# Designing a minibinder against a single-stranded DNA-binding protein

A tryptophan, lying on a β-strand, is the landmark of this site on the single-stranded DNA-binding protein from Butyricimonas. Facing it is a helical minibinder of 67 residues.

Target: MIKVIATGNIGKDAELKQIGGNNYACFSIAITEKVKGESRTTWVDVVKHDKEGKLTPYLKKGVRVQVIGKPTTSGYMNKNGDIVSTLTIWVMNELEFQGGMKKEEGNGGGLDNIPQDDIDNLPF

Starting binder: SERLRDEVTDLLIFGDDEEQAAAFRLLRRNGVTDLREFIEEVAKDSEPARRMFLGHLEAFEAAEAAS

Every effect described here is judged from a predicted interface, so structures and outcomes alike are computed, not measured. Each mutant is made from and compared with the current lead, initially the starting binder.

## Mutant 1

Problem: On binder helix 4, Ala49 touches target Ile19 and Arg51 touches target Ser74. What do A49I and R51K do?

Solution: The calculation disfavors the pair and gives no reliable pose. Isoleucine may crowd Ile19, but either change could be responsible.

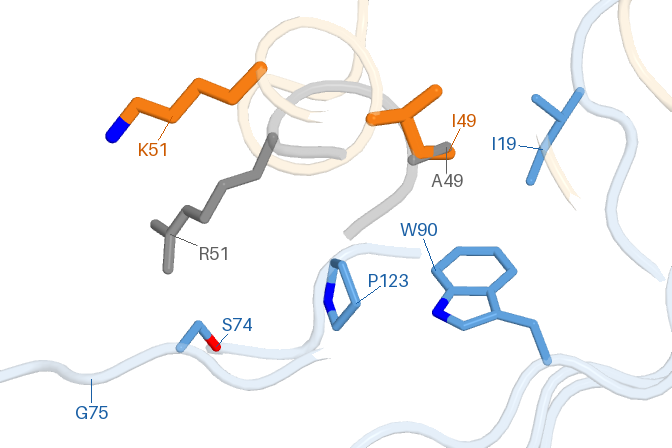
A49I and R51K near target Ile19 and Ser74, with old side chains gray, new ones orange and target residues blue. Throughout, dashed lines are the polar contacts of just the one model drawn; the text follows the consensus of the predictions, so the two can differ.

## Mutant 2

Problem: The binder's Asp6 (helix 1) meets target Asn22, and its Met52 (helix 4) lies against target Trp90. How do D6A and M52F fare?

Solution: They are disfavored, and the binder's placement becomes uncertain. Losing a polar group or stiffening a flexible side chain might account for it.

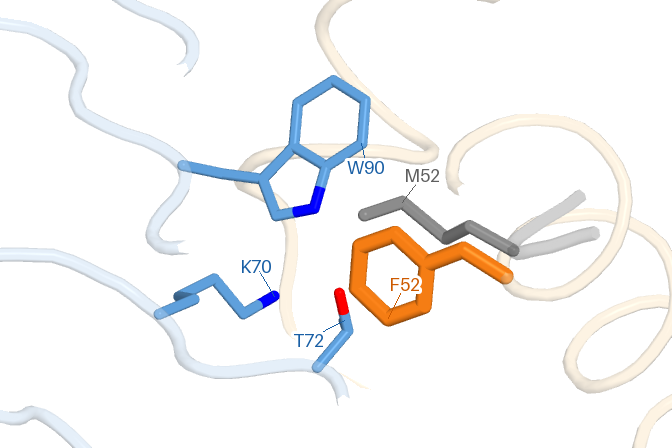
M52F beside target Lys70, Thr72 and Trp90.

## Mutant 3

Problem: Binder Phe14, on helix 1, covers target Trp90, Val91 and Met92. What follows from F14K?

Solution: The change is disfavored. No dependable pose emerges, but a charged tip is probably a poor substitute for a ring on this nonpolar patch.

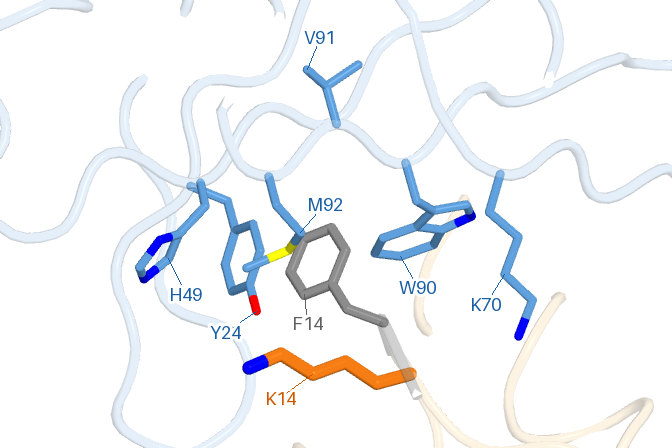
F14K with target Trp90, Val91 and Met92.

## Mutant 4

Problem: Binder Thr9, on helix 1, touches target Ile19 and Gly20, while binder Met52 meets target Trp90. What about T9Y with M52H?

Solution: The calculation disfavors them and cannot settle the complex. Either ring may fit its space poorly.

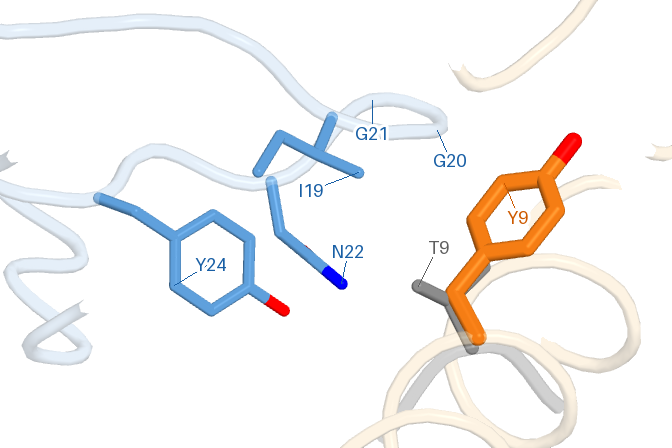
T9Y near target Ile19, Gly20 and Tyr24.

## Mutant 5

Problem: F14V shrinks the binder's cover over target Trp90, Val91 and Met92, and A49K puts a charge by target Ile19. What happens?

Solution: This mutant is strongly disfavored, with no trustworthy pose. Plausibly, two nonpolar contacts suffer at once.

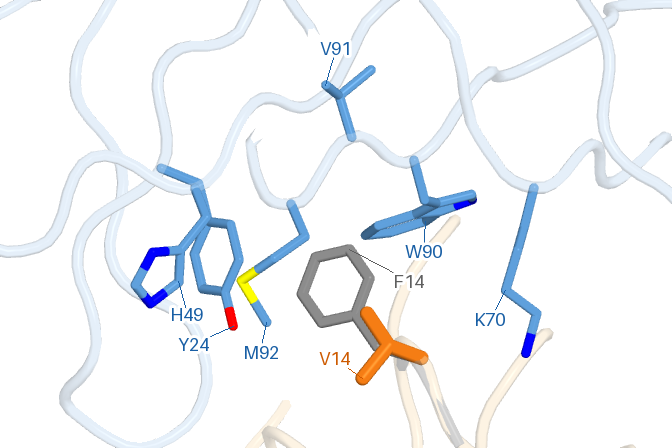
F14V, laid onto the current lead's pose, near target Trp90, Val91 and Met92.

## Mutant 6

Problem: Binder Pro48, on helix 4, rests against target Trp90. What does P48K do?

Solution: It is strongly favored by the calculation and becomes the current lead. The lysine still lies along Trp90, adding a salt bridge to target Asp45 and a hydrogen bond to target Thr88. Its hydrocarbon stem and charged tip seem to suit a ring with polar neighbors, outweighing binder Thr9's lost contact with target Ile19.

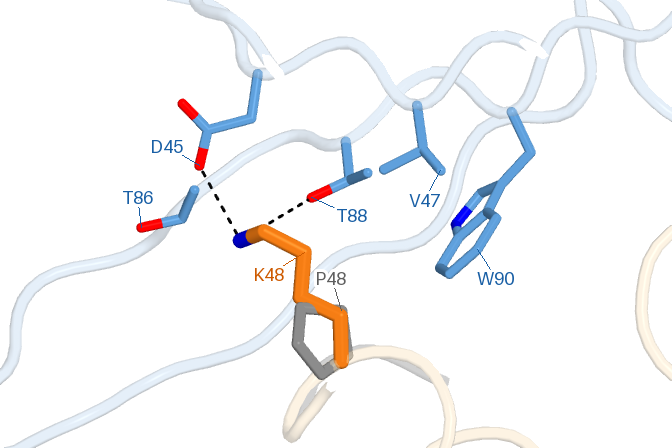
P48K with target Asp45, Thr88 and Trp90.

## Mutant 7

Problem: Binder Ile13, on helix 1, contacts target Ile19, Tyr24 and Trp90, and its backbone bonds to target Lys70. Binder loop residue Ser46 also touches Ile19. How do I13Q and S46G fare?

Solution: They are heavily disfavored, leaving the pose unresolved. Glutamine may be too polar for these neighbors, and glycine may loosen the loop.

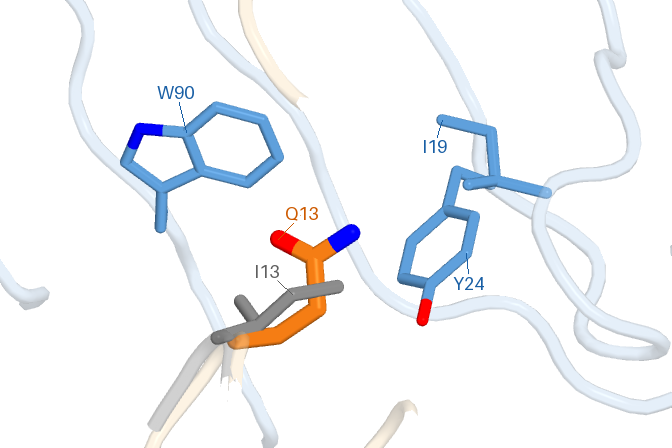
I13Q among target Ile19, Tyr24 and Trp90.

## Mutant 8

Problem: Binder Lys48 engages target Asp45, Thr88 and Trp90. What if K48E reverses its charge?

Solution: The calculation strongly disfavors this. Glutamate touches target Trp90 and Phe124, and binder Thr9 regains target Ile19, but the salt bridge gives way to two nearby negative charges. Repulsion from Asp45 in this pose is the likely cost.

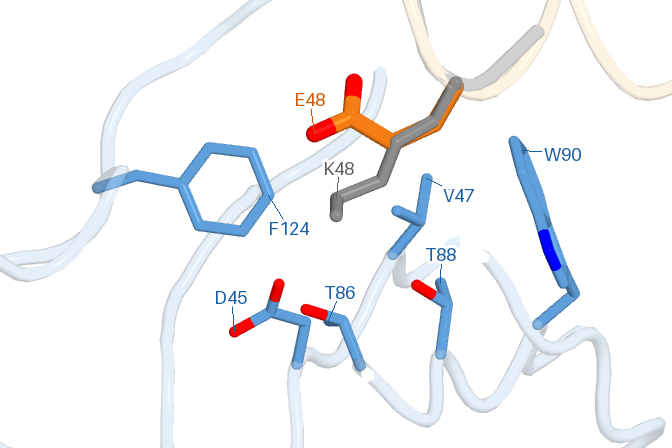
K48E near target Asp45, Trp90 and Phe124.

## Mutant 9

Problem: The binder's Thr9 touches target Gly20, and its Met52 touches target Trp90. What comes of shortening both, with T9S and M52V?

Solution: The pair is disfavored. Valine contacts target Thr72 and Trp90, but serine only grazes target Ile19 and Gly20, and binder Arg5 leaves Gly20. Thinner packing along that target loop may be the reason.

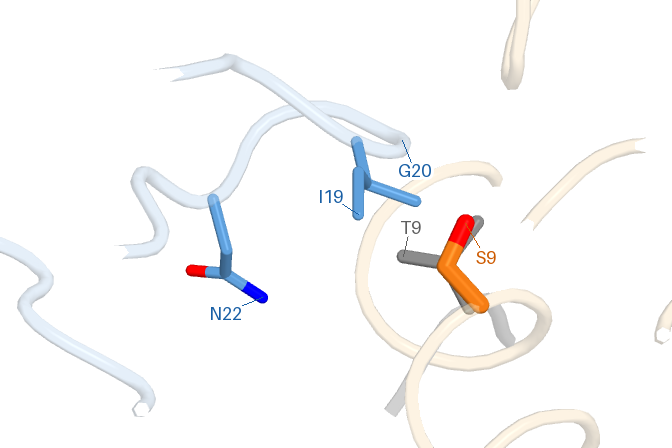
T9S by target Ile19, Gly20 and Asn22.

## Mutant 10

Problem: Binder Asp6 now just brushes target Gly20, Gly21 and Asn22. Binder Val42, on helix 3, sits against Gly20 with a hydrogen bond between backbones. What do D6E and V42T bring?

Solution: The calculation favors them, and both enter the current lead. Glu6 lies against Gly21 and Asn22, with a backbone hydrogen bond to the latter, while Thr42 keeps only the backbone bond. Binder Thr9 regains target Ile19, and binder Asp10 and Phe14 reach target His49. Glutamate's extra length may help seat helix 1, though neither change is tested alone.

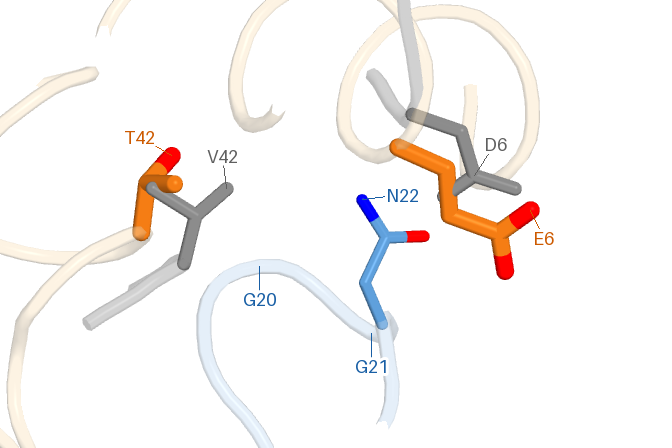
D6E and V42T around target Gly20, Gly21 and Asn22.

## Mutant 11

Problem: Binder Arg5, on helix 1, leans on target Gly20. Does R5K, which preserves the charge, matter?

Solution: It is disfavored. Lysine scarcely reaches Gly20, and binder Asp10 loses its hydrogen bond to target His49. Contacts with target Gly20 and Phe124 appear elsewhere but apparently do not compensate. Arginine's broad, flat end may suit the glycine loop better.

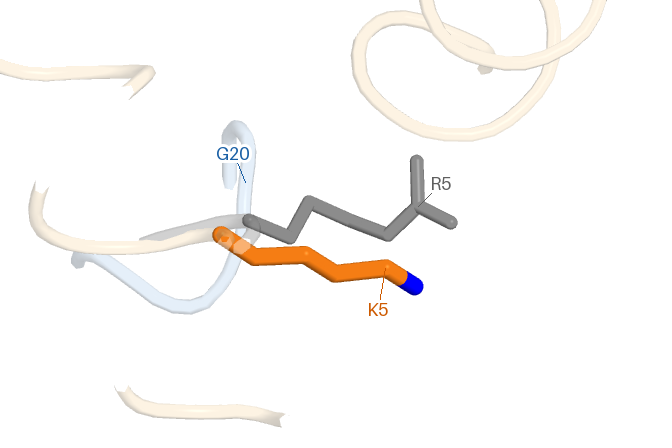
R5K beside target Gly20.

## Mutant 12

Problem: Binder Gly15, in a loop, hydrogen-bonds through its backbone to target Lys70, and binder Met52 meets target Trp90. What of G15E with M52F?

Solution: The calculation disfavors them by a wide margin. Yet the backbone bond survives, phenylalanine touches target Lys70, Thr72 and Trp90, and binder Asp16 gains target Met1. The contacts do not explain this result.

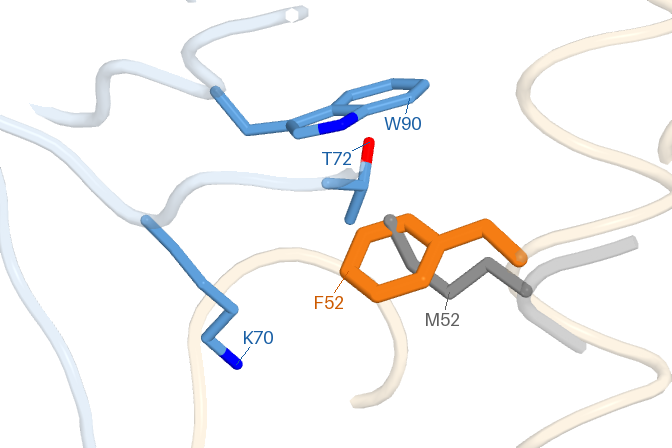
M52F with target Lys70, Thr72 and Trp90.

## Mutant 13

Problem: Binder Leu12, on helix 1, skims target Lys70, the partner of binder Gly15. How do L12Q and G15P fare?

Solution: They are strongly disfavored, and no reliable pose results. Proline may distort the loop, or losing leucine may disturb the binder's own packing.

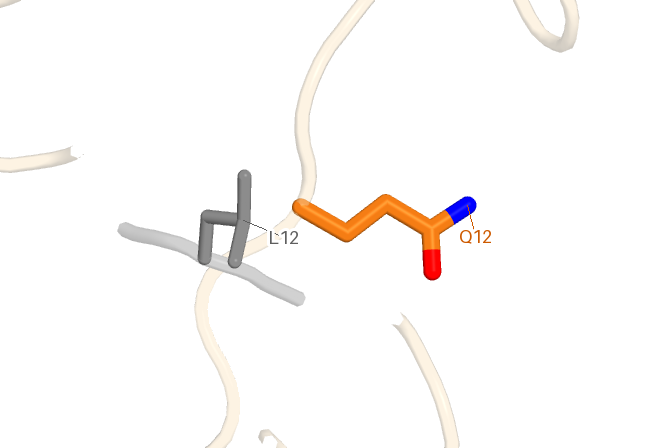
L12Q laid onto the current lead's pose, with no target residue close enough to draw.

## Mutant 14

Problem: Binder Ile13 nestles against target Tyr24 and Trp90, and binder Lys48 pairs with target Asp45. What do I13W and K48H do?

Solution: This mutant is sharply disfavored, its placement uncertain. Tryptophan may be too bulky, while histidine, shorter and mostly neutral, probably cannot replace the salt bridge.

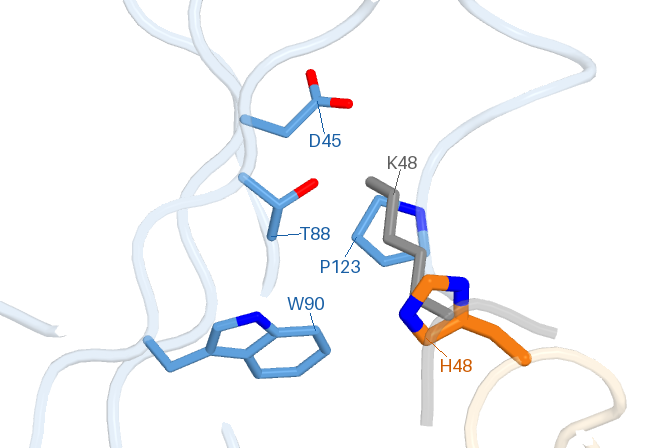
K48H near target Asp45, Thr88 and Trp90.

## Mutant 15

Problem: Binder Lys48 contacts target Asp45, Thr88 and Trp90, while binder Arg51 now hardly reaches target Ser74 and Gly75. What if K48E comes with R51E?

Solution: The calculation is about indifferent, and the current lead stays. Glu48 hydrogen-bonds to target Thr72 and Thr88 and keeps Trp90, while Glu51 has no steady partner. The threonines may offer glutamate an alternative to facing Asp45. Since the current lead has also changed since mutant 8, R51E alone cannot be credited.

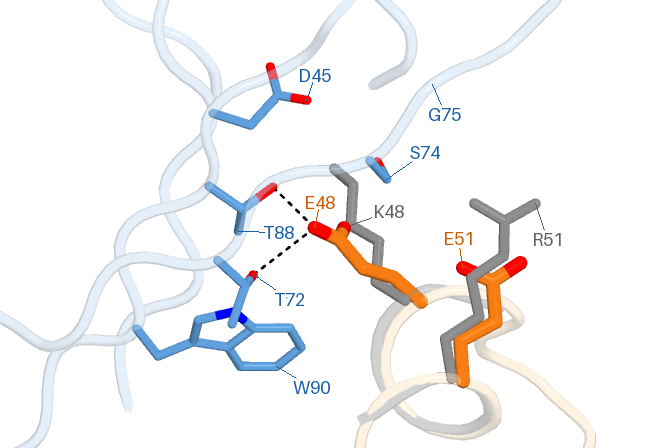
K48E and R51E with target Asp45, Thr72, Ser74 and Thr88.

## Mutant 16

Problem: Binder Glu6 lies against target Gly21 and Asn22, and binder Ser46 touches target Ile19. What follows from E6Q and S46F?

Solution: The pair is favored by the calculation and carried forward. Gln6 adds a hydrogen bond to the backbone of Gly21. Phe46 spreads across target Lys17, Ile19, Cys26, Val47 and Phe124, and binder Lys48 also meets Phe124. The ring probably fills a largely nonpolar space that serine leaves open, although the two contributions are not separated.

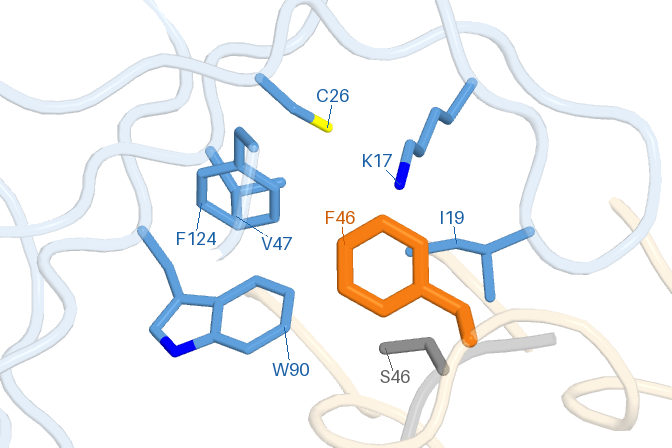
S46F among target Lys17, Ile19, Cys26, Val47 and Phe124.

## What this target wants

The best design overall combines D6Q, V42T, S46F and P48K. It is strongly favored over the start, with a confidently predicted interface.

Final binder: SERLRQEVTDLLIFGDDEEQAAAFRLLRRNGVTDLREFIEETAKDFEKARRMFLGHLEAFEAAEAAS

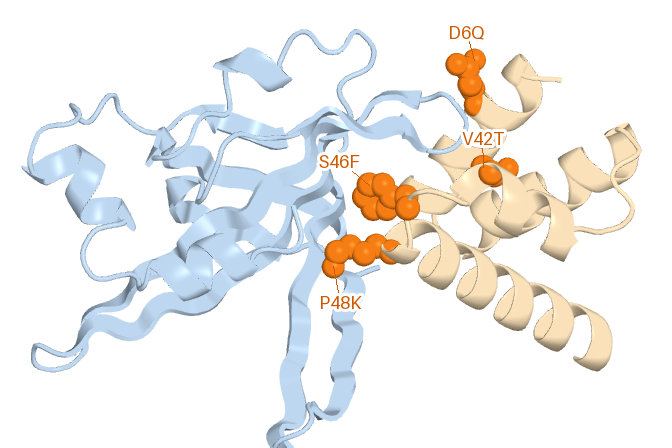
The final complex, with the target pale blue, the binder pale orange and side chains that differ from the start as orange spheres.

The predictions favor nonpolar cover for two target residues: Trp90, through binder Ile13, Phe14 and Met52, and Ile19, through binder Thr9, Phe46, Ala49 and Phe53. The clearest single gain is lysine at binder position 48, lying along Trp90 to reach target Asp45 and Thr88.

Polar contacts frame this core. Binder Gln6 and the Thr42 backbone hold the target's glycine loop, where arginine is preferred to lysine at binder position 5. Binder Asp10 bonds to target Asn22, Tyr24 and His49, and the backbone of binder Gly15 to target Lys70.

On the binder, the predictions discourage lysine at 14, and glutamate at 48 when it sits close to target Asp45. Replacing binder Thr9, Leu12, Ile13, Gly15, Ala49 or Met52 also looks risky, though that evidence comes only from paired changes.